Substitutions in a minibinder against a Helicobacter surface protein

Target, a bacterial surface protein from Helicobacter: MSKKIYKPQTKEELENLVNDESIHLGDIDTSAIDYMAFLFRDSTRKDFSGIESWDVSNVTNMGYMFSGAKFFNADISKWNVSKVTYMGYMFENAKSFNQPLNSWDVSNVTIMAYMFSGAKSFNQPLDSWDTSNVTNMAGMFGDATSFNQPLESWDISNVEYIAYMLSGAESFNQSLESWNLTIRERKICFG

Starting minibinder, 65 residues: MKELNEKFIKFLKKLPKKDREKYISQYVKKHGDDKEKLFEELNEVAFNYNDVDIMMTLHKVVYGK

A model of the two together, with the target as the first chain:
Amino acid sequence: MSKKIYKPQTKEELENLVNDESIHLGDIDTSAIDYMAFLFRDSTRKDFSGIESWDVSNVTNMGYMFSGAKFFNADISKWNVSKVTYMGYMFENAKSFNQPLNSWDVSNVTIMAYMFSGAKSFNQPLDSWDTSNVTNMAGMFGDATSFNQPLESWDISNVEYIAYMLSGAESFNQSLESWNLTIRERKICFG
Amino acid sequence: MKELNEKFIKFLKKLPKKDREKYISQYVKKHGDDKEKLFEELNEVAFNYNDVDIMMTLHKVVYGK
Repeated sequence: MSKKIYKPQTKEELENLVNDESIHLGDIDTSAIDYMAFLFRDSTRKDFSGIESWDVSNVTNMGYMFSGAKFFNADISKWNVSKVTYMGYMFENAKSFNQPLNSWDVSNVTIMAYMFSGAKSFNQPLDSWDTSNVTNMAGMFGDATSFNQPLESWDISNVEYIAYMLSGAESFNQSLESWNLTIRERKICFG
Repeated sequence: MKELNEKFIKFLKKLPKKDREKYISQYVKKHGDDKEKLFEELNEVAFNYNDVDIMMTLHKVVYGK
């Protein structure tokens, strides 16, 4: 029974609601919101229950949304992210996060820089992602120490920035031969 | 301050990319009593102009990465 109590019309109204931890996230109708960058950055919130039900279908920017949210681990696999264009830093240092994302339509995303940097628990398949519009993957899995999933299916033909993409990804042991990286590009990618 | 931030982003867009870091550093020193809040405000303006280079340069100046 998920009757929504609050319907914020601005990002500021949504911020005020989520910063009040007495408010259950499932009581918030997010359908009017198109900008969610920074929303839970450095959040110490432990209970994210209800966020799974959020309507994010109008959101265009999720940059830094859970950056530093050390207890965040809600199942957001059903979110419709098809209008999002920017996911930079989205799970940076989200140290507990390890939920499936392979069902996400990321085909409009252009920036994935540092998206899982320091996401030390994250190890979910991403091989179904359409990355053909991504131009920046710098640092994407930097220090993502548990990450070990195949990435060869990704279209990286438009990626301009790949530096440190897998730097410190200590568990990563997958082939990237299909990417046809030069020796220099491979060295920068793992640097 | 929203109006000043927009004018600043428009100024940065006219500069060669190599010169942006210097002026961002100066702006953060002058107006960044709360550097984190200033970063969020400038990042939003840069996003609205679809200027990824400015967004990434802002991050580098504020966070050193």

The target site consists mostly of loops. It is rich in aromatic residues (Y35, F38, Y64, Y86 and Y89) and includes the charged K11, R41 and D42. The binder faces it with helices 3 and 4. All structures and binding effects here are computed, not measured, and may be mistaken.

Each design makes one substitution in the binder and is compared with the parent sequence, meaning the best design so far.

1. Problem: What does K to E at position 18, in helix 2, do? Solution: The predicted effect is neutral. Neither lysine nor glutamate keeps a lasting contact with the target, which probably explains why the charge can be reversed. The parent sequence keeps K18.

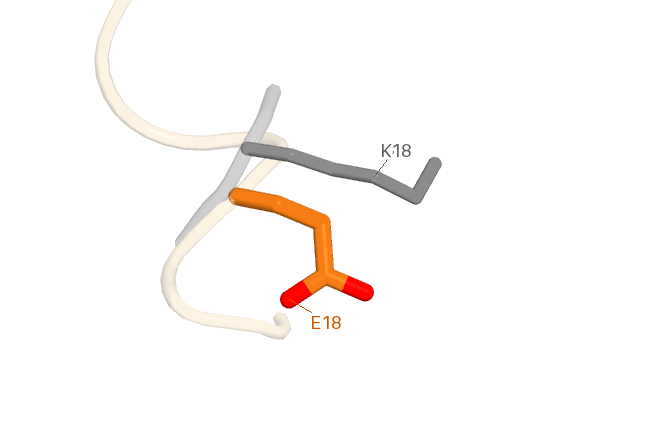
K to E at position 18, with the old side chain gray and the new one orange; target residues, blue in close-ups, are too distant to appear here. In every panel, a dashed line is a polar contact in that particular model; a bond that most other predictions lack is treated as absent in the text.

2. Problem: How does E to Y at position 44, in helix 3, fare? Solution: Its predicted effect is strongly negative. Binder E44 forms a salt bridge with target K11 and lies against target K11 and Y35. With tyrosine, the binder cannot be placed reliably on the target. Lost charge or added bulk could be responsible, and E44 stays.

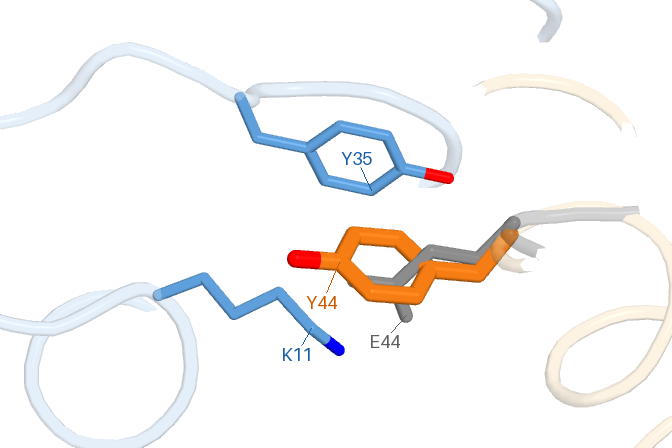
E to Y at position 44, overlaid on the parent's pose, with target K11 and Y35.

3. Problem: What follows from Y to W at position 63, in helix 4? Solution: The predicted effect is negative. Binder Y63 makes a hydrogen bond to target R41, whereas the tryptophan design has no dependable binding arrangement. Tryptophan is aromatic but lacks a hydroxyl to accept a bond from arginine, a plausible cause. Y63 is retained.

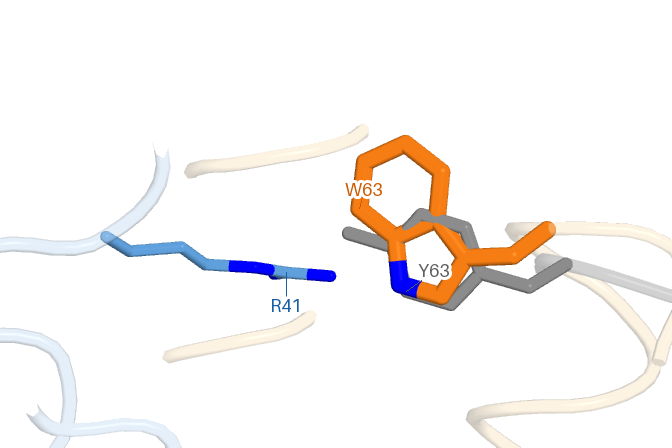
Y to W at position 63, beside target R41.

4. Problem: Does F to Q at position 47, in helix 3, help or hurt? Solution: A large negative effect is predicted. Binder F47 rests against target Y35, T60, N61 and Y86, and glutamine leaves the binder's placement uncertain. A flexible, polar amide probably cannot replace a broad ring against the tyrosines. The substitution is dropped.

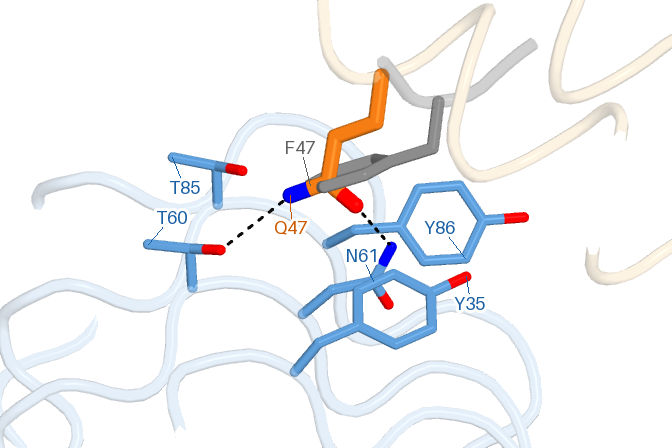
F to Q at position 47, with target Y35, T60, N61, T85 and Y86.

5. Problem: What happens with F to H at position 47? Solution: Here too the predicted effect is strongly negative. No trustworthy complex emerges to show whether histidine keeps phenylalanine's contacts with target Y35, T60, N61 and Y86. Histidine is smaller and more polar, so a flat ring alone seems insufficient. The parent sequence is unchanged.

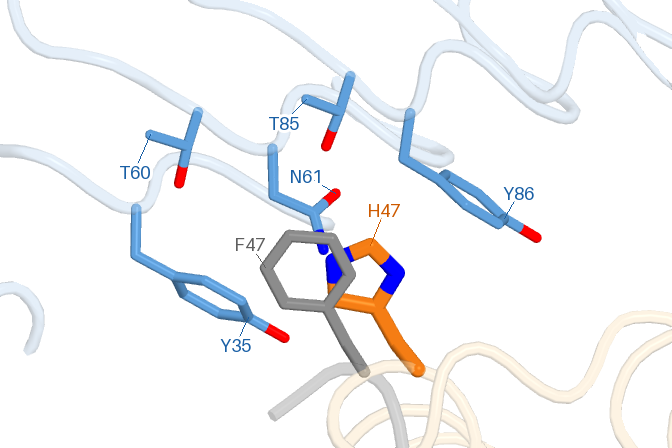
F to H at position 47, with target Y35, T60, N61, T85 and Y86.

6. Problem: How does F to W at position 47 fare? Solution: The predicted effect is strongly positive. Tryptophan touches the same target residues as phenylalanine: Y35, T60, N61 and Y86. Its larger ring system probably covers them more fully, and a need for broad nonpolar surface would also explain the glutamine and histidine results. This design becomes the parent sequence.

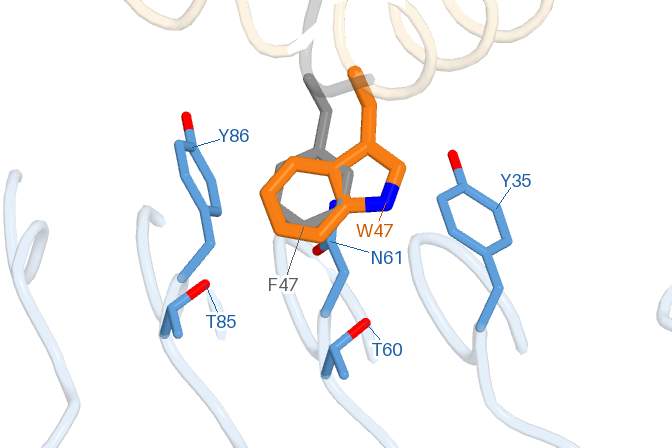
F to W at position 47, with target Y35, T60, N61, T85 and Y86.

7. Problem: What does G to A at position 32, in a binder loop, do? Solution: Essentially no change is predicted. Neither residue engages the target consistently, and the loop appears to tolerate an added methyl group. G32 remains.

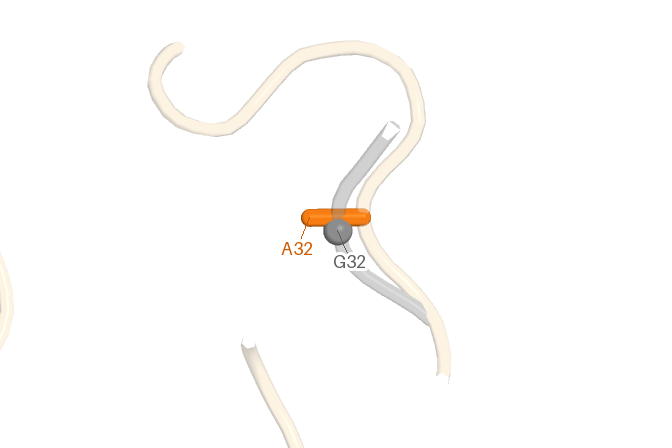
G to A at position 32, with no target residue near enough to draw.

8. Problem: What follows from L to A at position 15, in another binder loop? Solution: The predicted effect is neutral. Neither side chain has a stable target contact. Elsewhere, the design loses salt bridges from binder E36 to target R41 and binder K65 to target E92, plus the hydrogen bond from binder H59 to target Y89. These may contribute little, though the contacts do not explain why. L15 is kept.

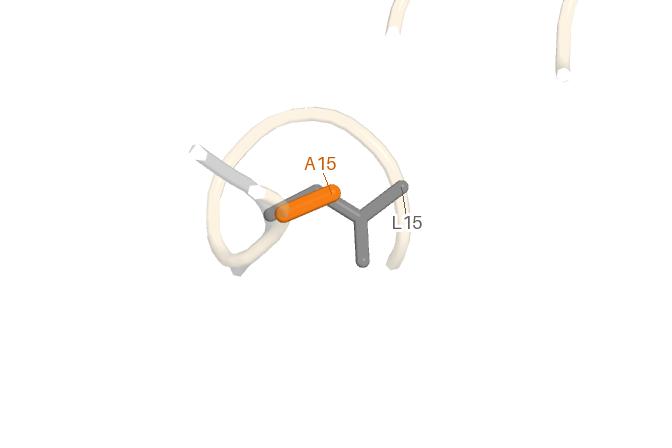
L to A at position 15, with no target residue near enough to draw.

9. Problem: Does N to E at position 43, in helix 3, help or hurt? Solution: The predicted effect is negative, and large. Binder N43 sits against target F38, while the glutamate design finds no convincing placement. Burying a charge beside an aromatic ring probably costs favorable interactions with water and returns little. The parent sequence stands.

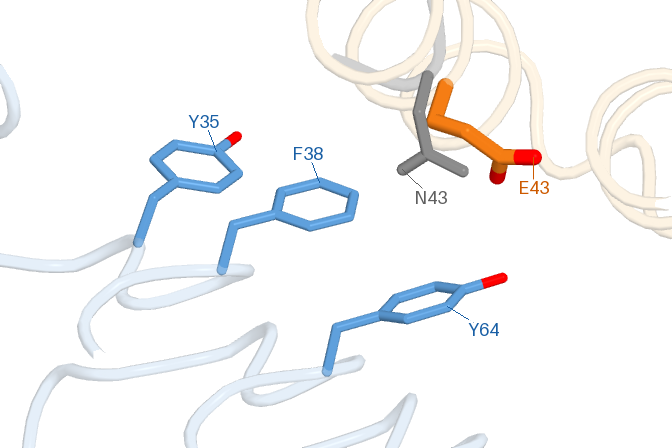
N to E at position 43, with target Y35, F38 and Y64.

10. Problem: What happens with Y to M at position 63? Solution: This substitution has a strongly negative predicted effect. Tyrosine hydrogen-bonds to target R41, but with methionine the geometry of the complex is doubtful. Like tryptophan, methionine has no hydroxyl, and it also gives up the ring, so both features may matter. Y63 stays.

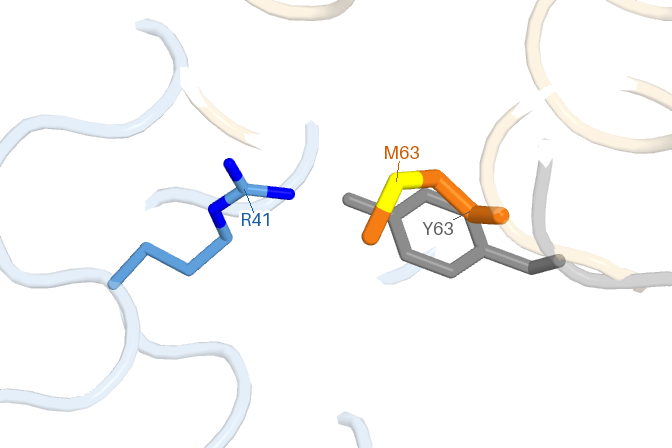
Y to M at position 63, overlaid on the parent's pose, with target R41.

11. Problem: How does E to A at position 44 fare? Solution: A strongly negative effect is predicted. Alanine cannot form glutamate's salt bridge with target K11 and offers less surface to target Y35, and the binder's position becomes unclear. Since a small residue suffers as tyrosine does, excess bulk alone is an unlikely explanation. E44 is retained.

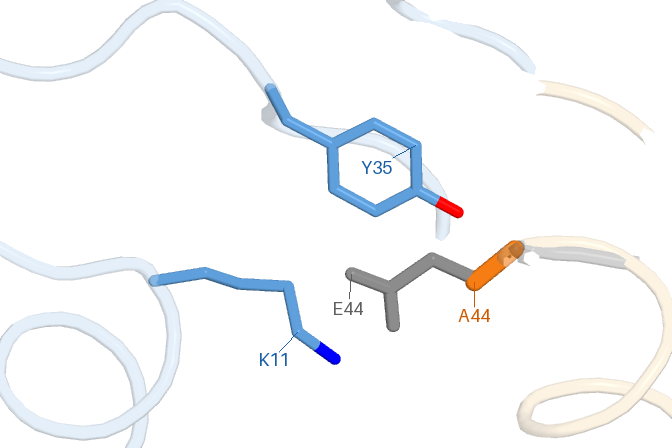
E to A at position 44, overlaid on the parent's pose, with target K11 and Y35.

12. Problem: What does M to Q at position 56, in helix 4, do? Solution: Its predicted effect is negative. In the parent sequence, M56 nestles against target Y86 and Y89, whereas glutamine only grazes target I111 and N136. The salt bridge from binder E36 to target R41 also disappears. Although similar in length, the polar side chain seems less suited to the tyrosine rings. M56 remains.

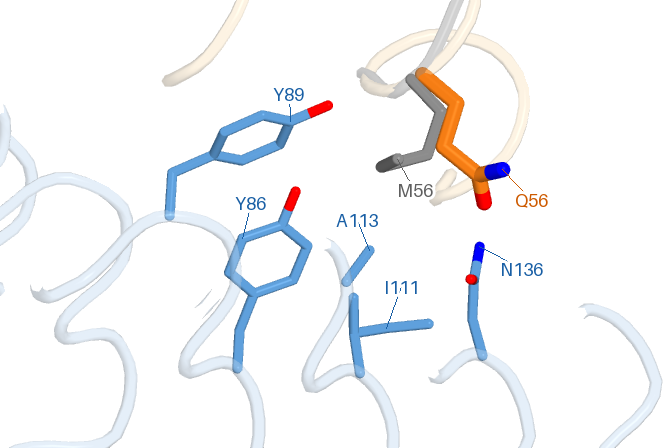
M to Q at position 56, with target Y86, Y89, I111, A113 and N136.

13. Problem: What follows from E to S at position 44? Solution: The predicted effect is strongly negative. Glutamate's contacts with target K11 and Y35 give way to a complex too uncertain to interpret. Serine is polar but short and uncharged. Taken with tyrosine and alanine, it suggests a need for negative charge within reach of target K11. E44 stays.

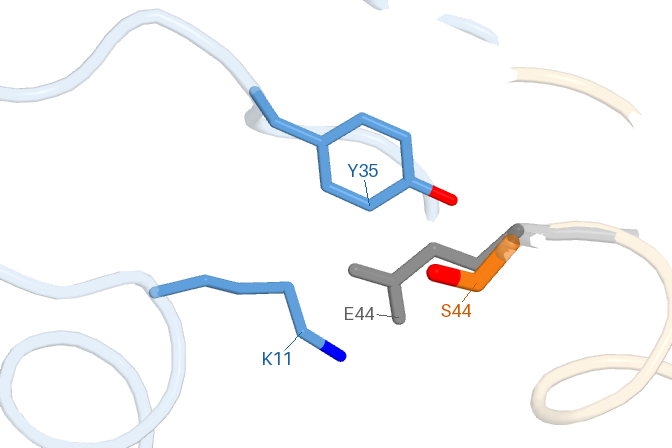
E to S at position 44, overlaid on the parent's pose, with target K11 and Y35.

14. Problem: Does F to I at position 39, in helix 3, help or hurt? Solution: The design shows a large negative predicted effect. Binder F39 presses against target F38 and Y64, and with isoleucine no reliable fit is found. Being hydrophobic is apparently not enough: branched isoleucine may lack the reach and flat face these rings need. F39 is kept.

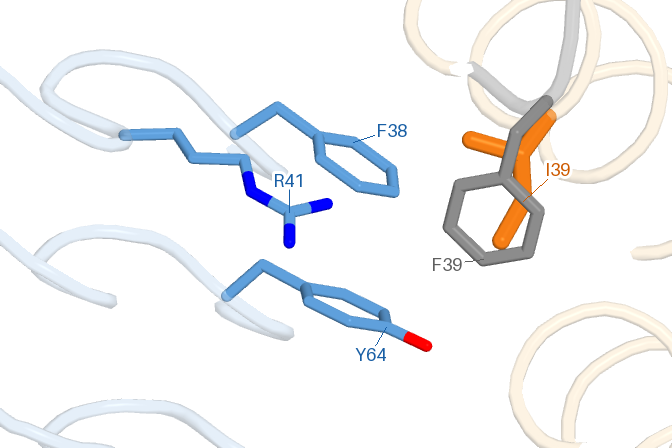
F to I at position 39, with target F38, R41 and Y64.

15. Problem: What happens with N to F at position 43? Solution: The predicted effect is positive. Asparagine touches target F38, and phenylalanine keeps that contact while reaching target Y64 and Y86. Binder E36 loses its salt bridge with target R41, and binder M56 its contact with target Y89, but the added aromatic packing seems to outweigh both. A preference for nonpolar surface also fits the glutamate result. F43 is carried forward.

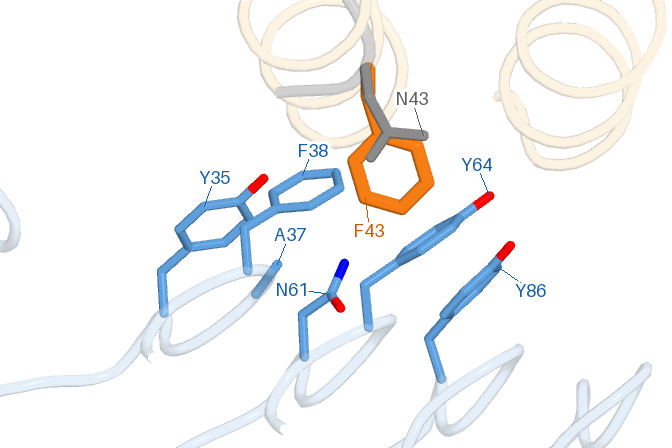
N to F at position 43, with target Y35, A37, F38, N61, Y64 and Y86.

The best design overall combines F to W at position 47 with N to F at position 43. Relative to the start, the predicted effect is strongly positive, and the interface is modelled with confidence.

Final sequence: MKELNEKFIKFLKKLPKKDREKYISQYVKKHGDDKEKLFEELFEVAWNYNDVDIMMTLHKVVYGK

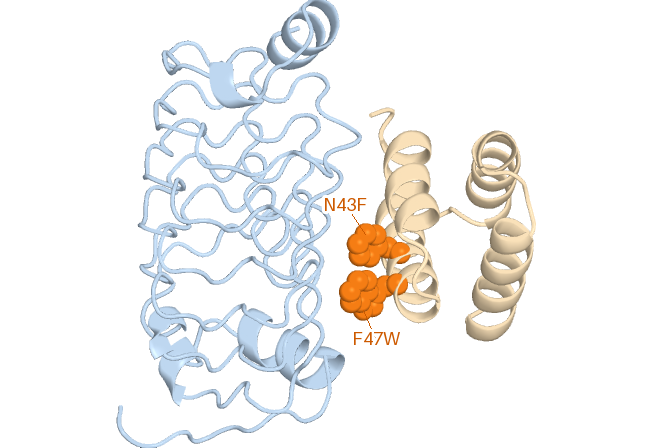
The final complex, with the target pale blue, the binder pale orange and the substituted binder residues F43 and W47 as orange spheres.

Against this target, the predictions favor large aromatic side chains along one face of helix 3. Binder F39 meets target F38 and Y64, binder F43 spans target F38, Y64 and Y86, and binder W47 covers target Y35, T60, N61 and Y86. They also favor glutamate at position 44 to pair with target K11, tyrosine at position 63 to hydrogen-bond with target R41, and nonpolar methionine at position 56 beside target Y86. Binder E40, V52, M55 and H59 contact the target too, but no substitution tests them.

The predictions argue against smaller or more polar residues at binder position 47, isoleucine at 39, glutamate at 43, glutamine at 56, and removing the charge at 44 or the tyrosine at 63. The substitutions tried away from the interface make little difference. The favored binder covers the target's rings with broad aromatic surface while keeping polar partners for target K11 and R41.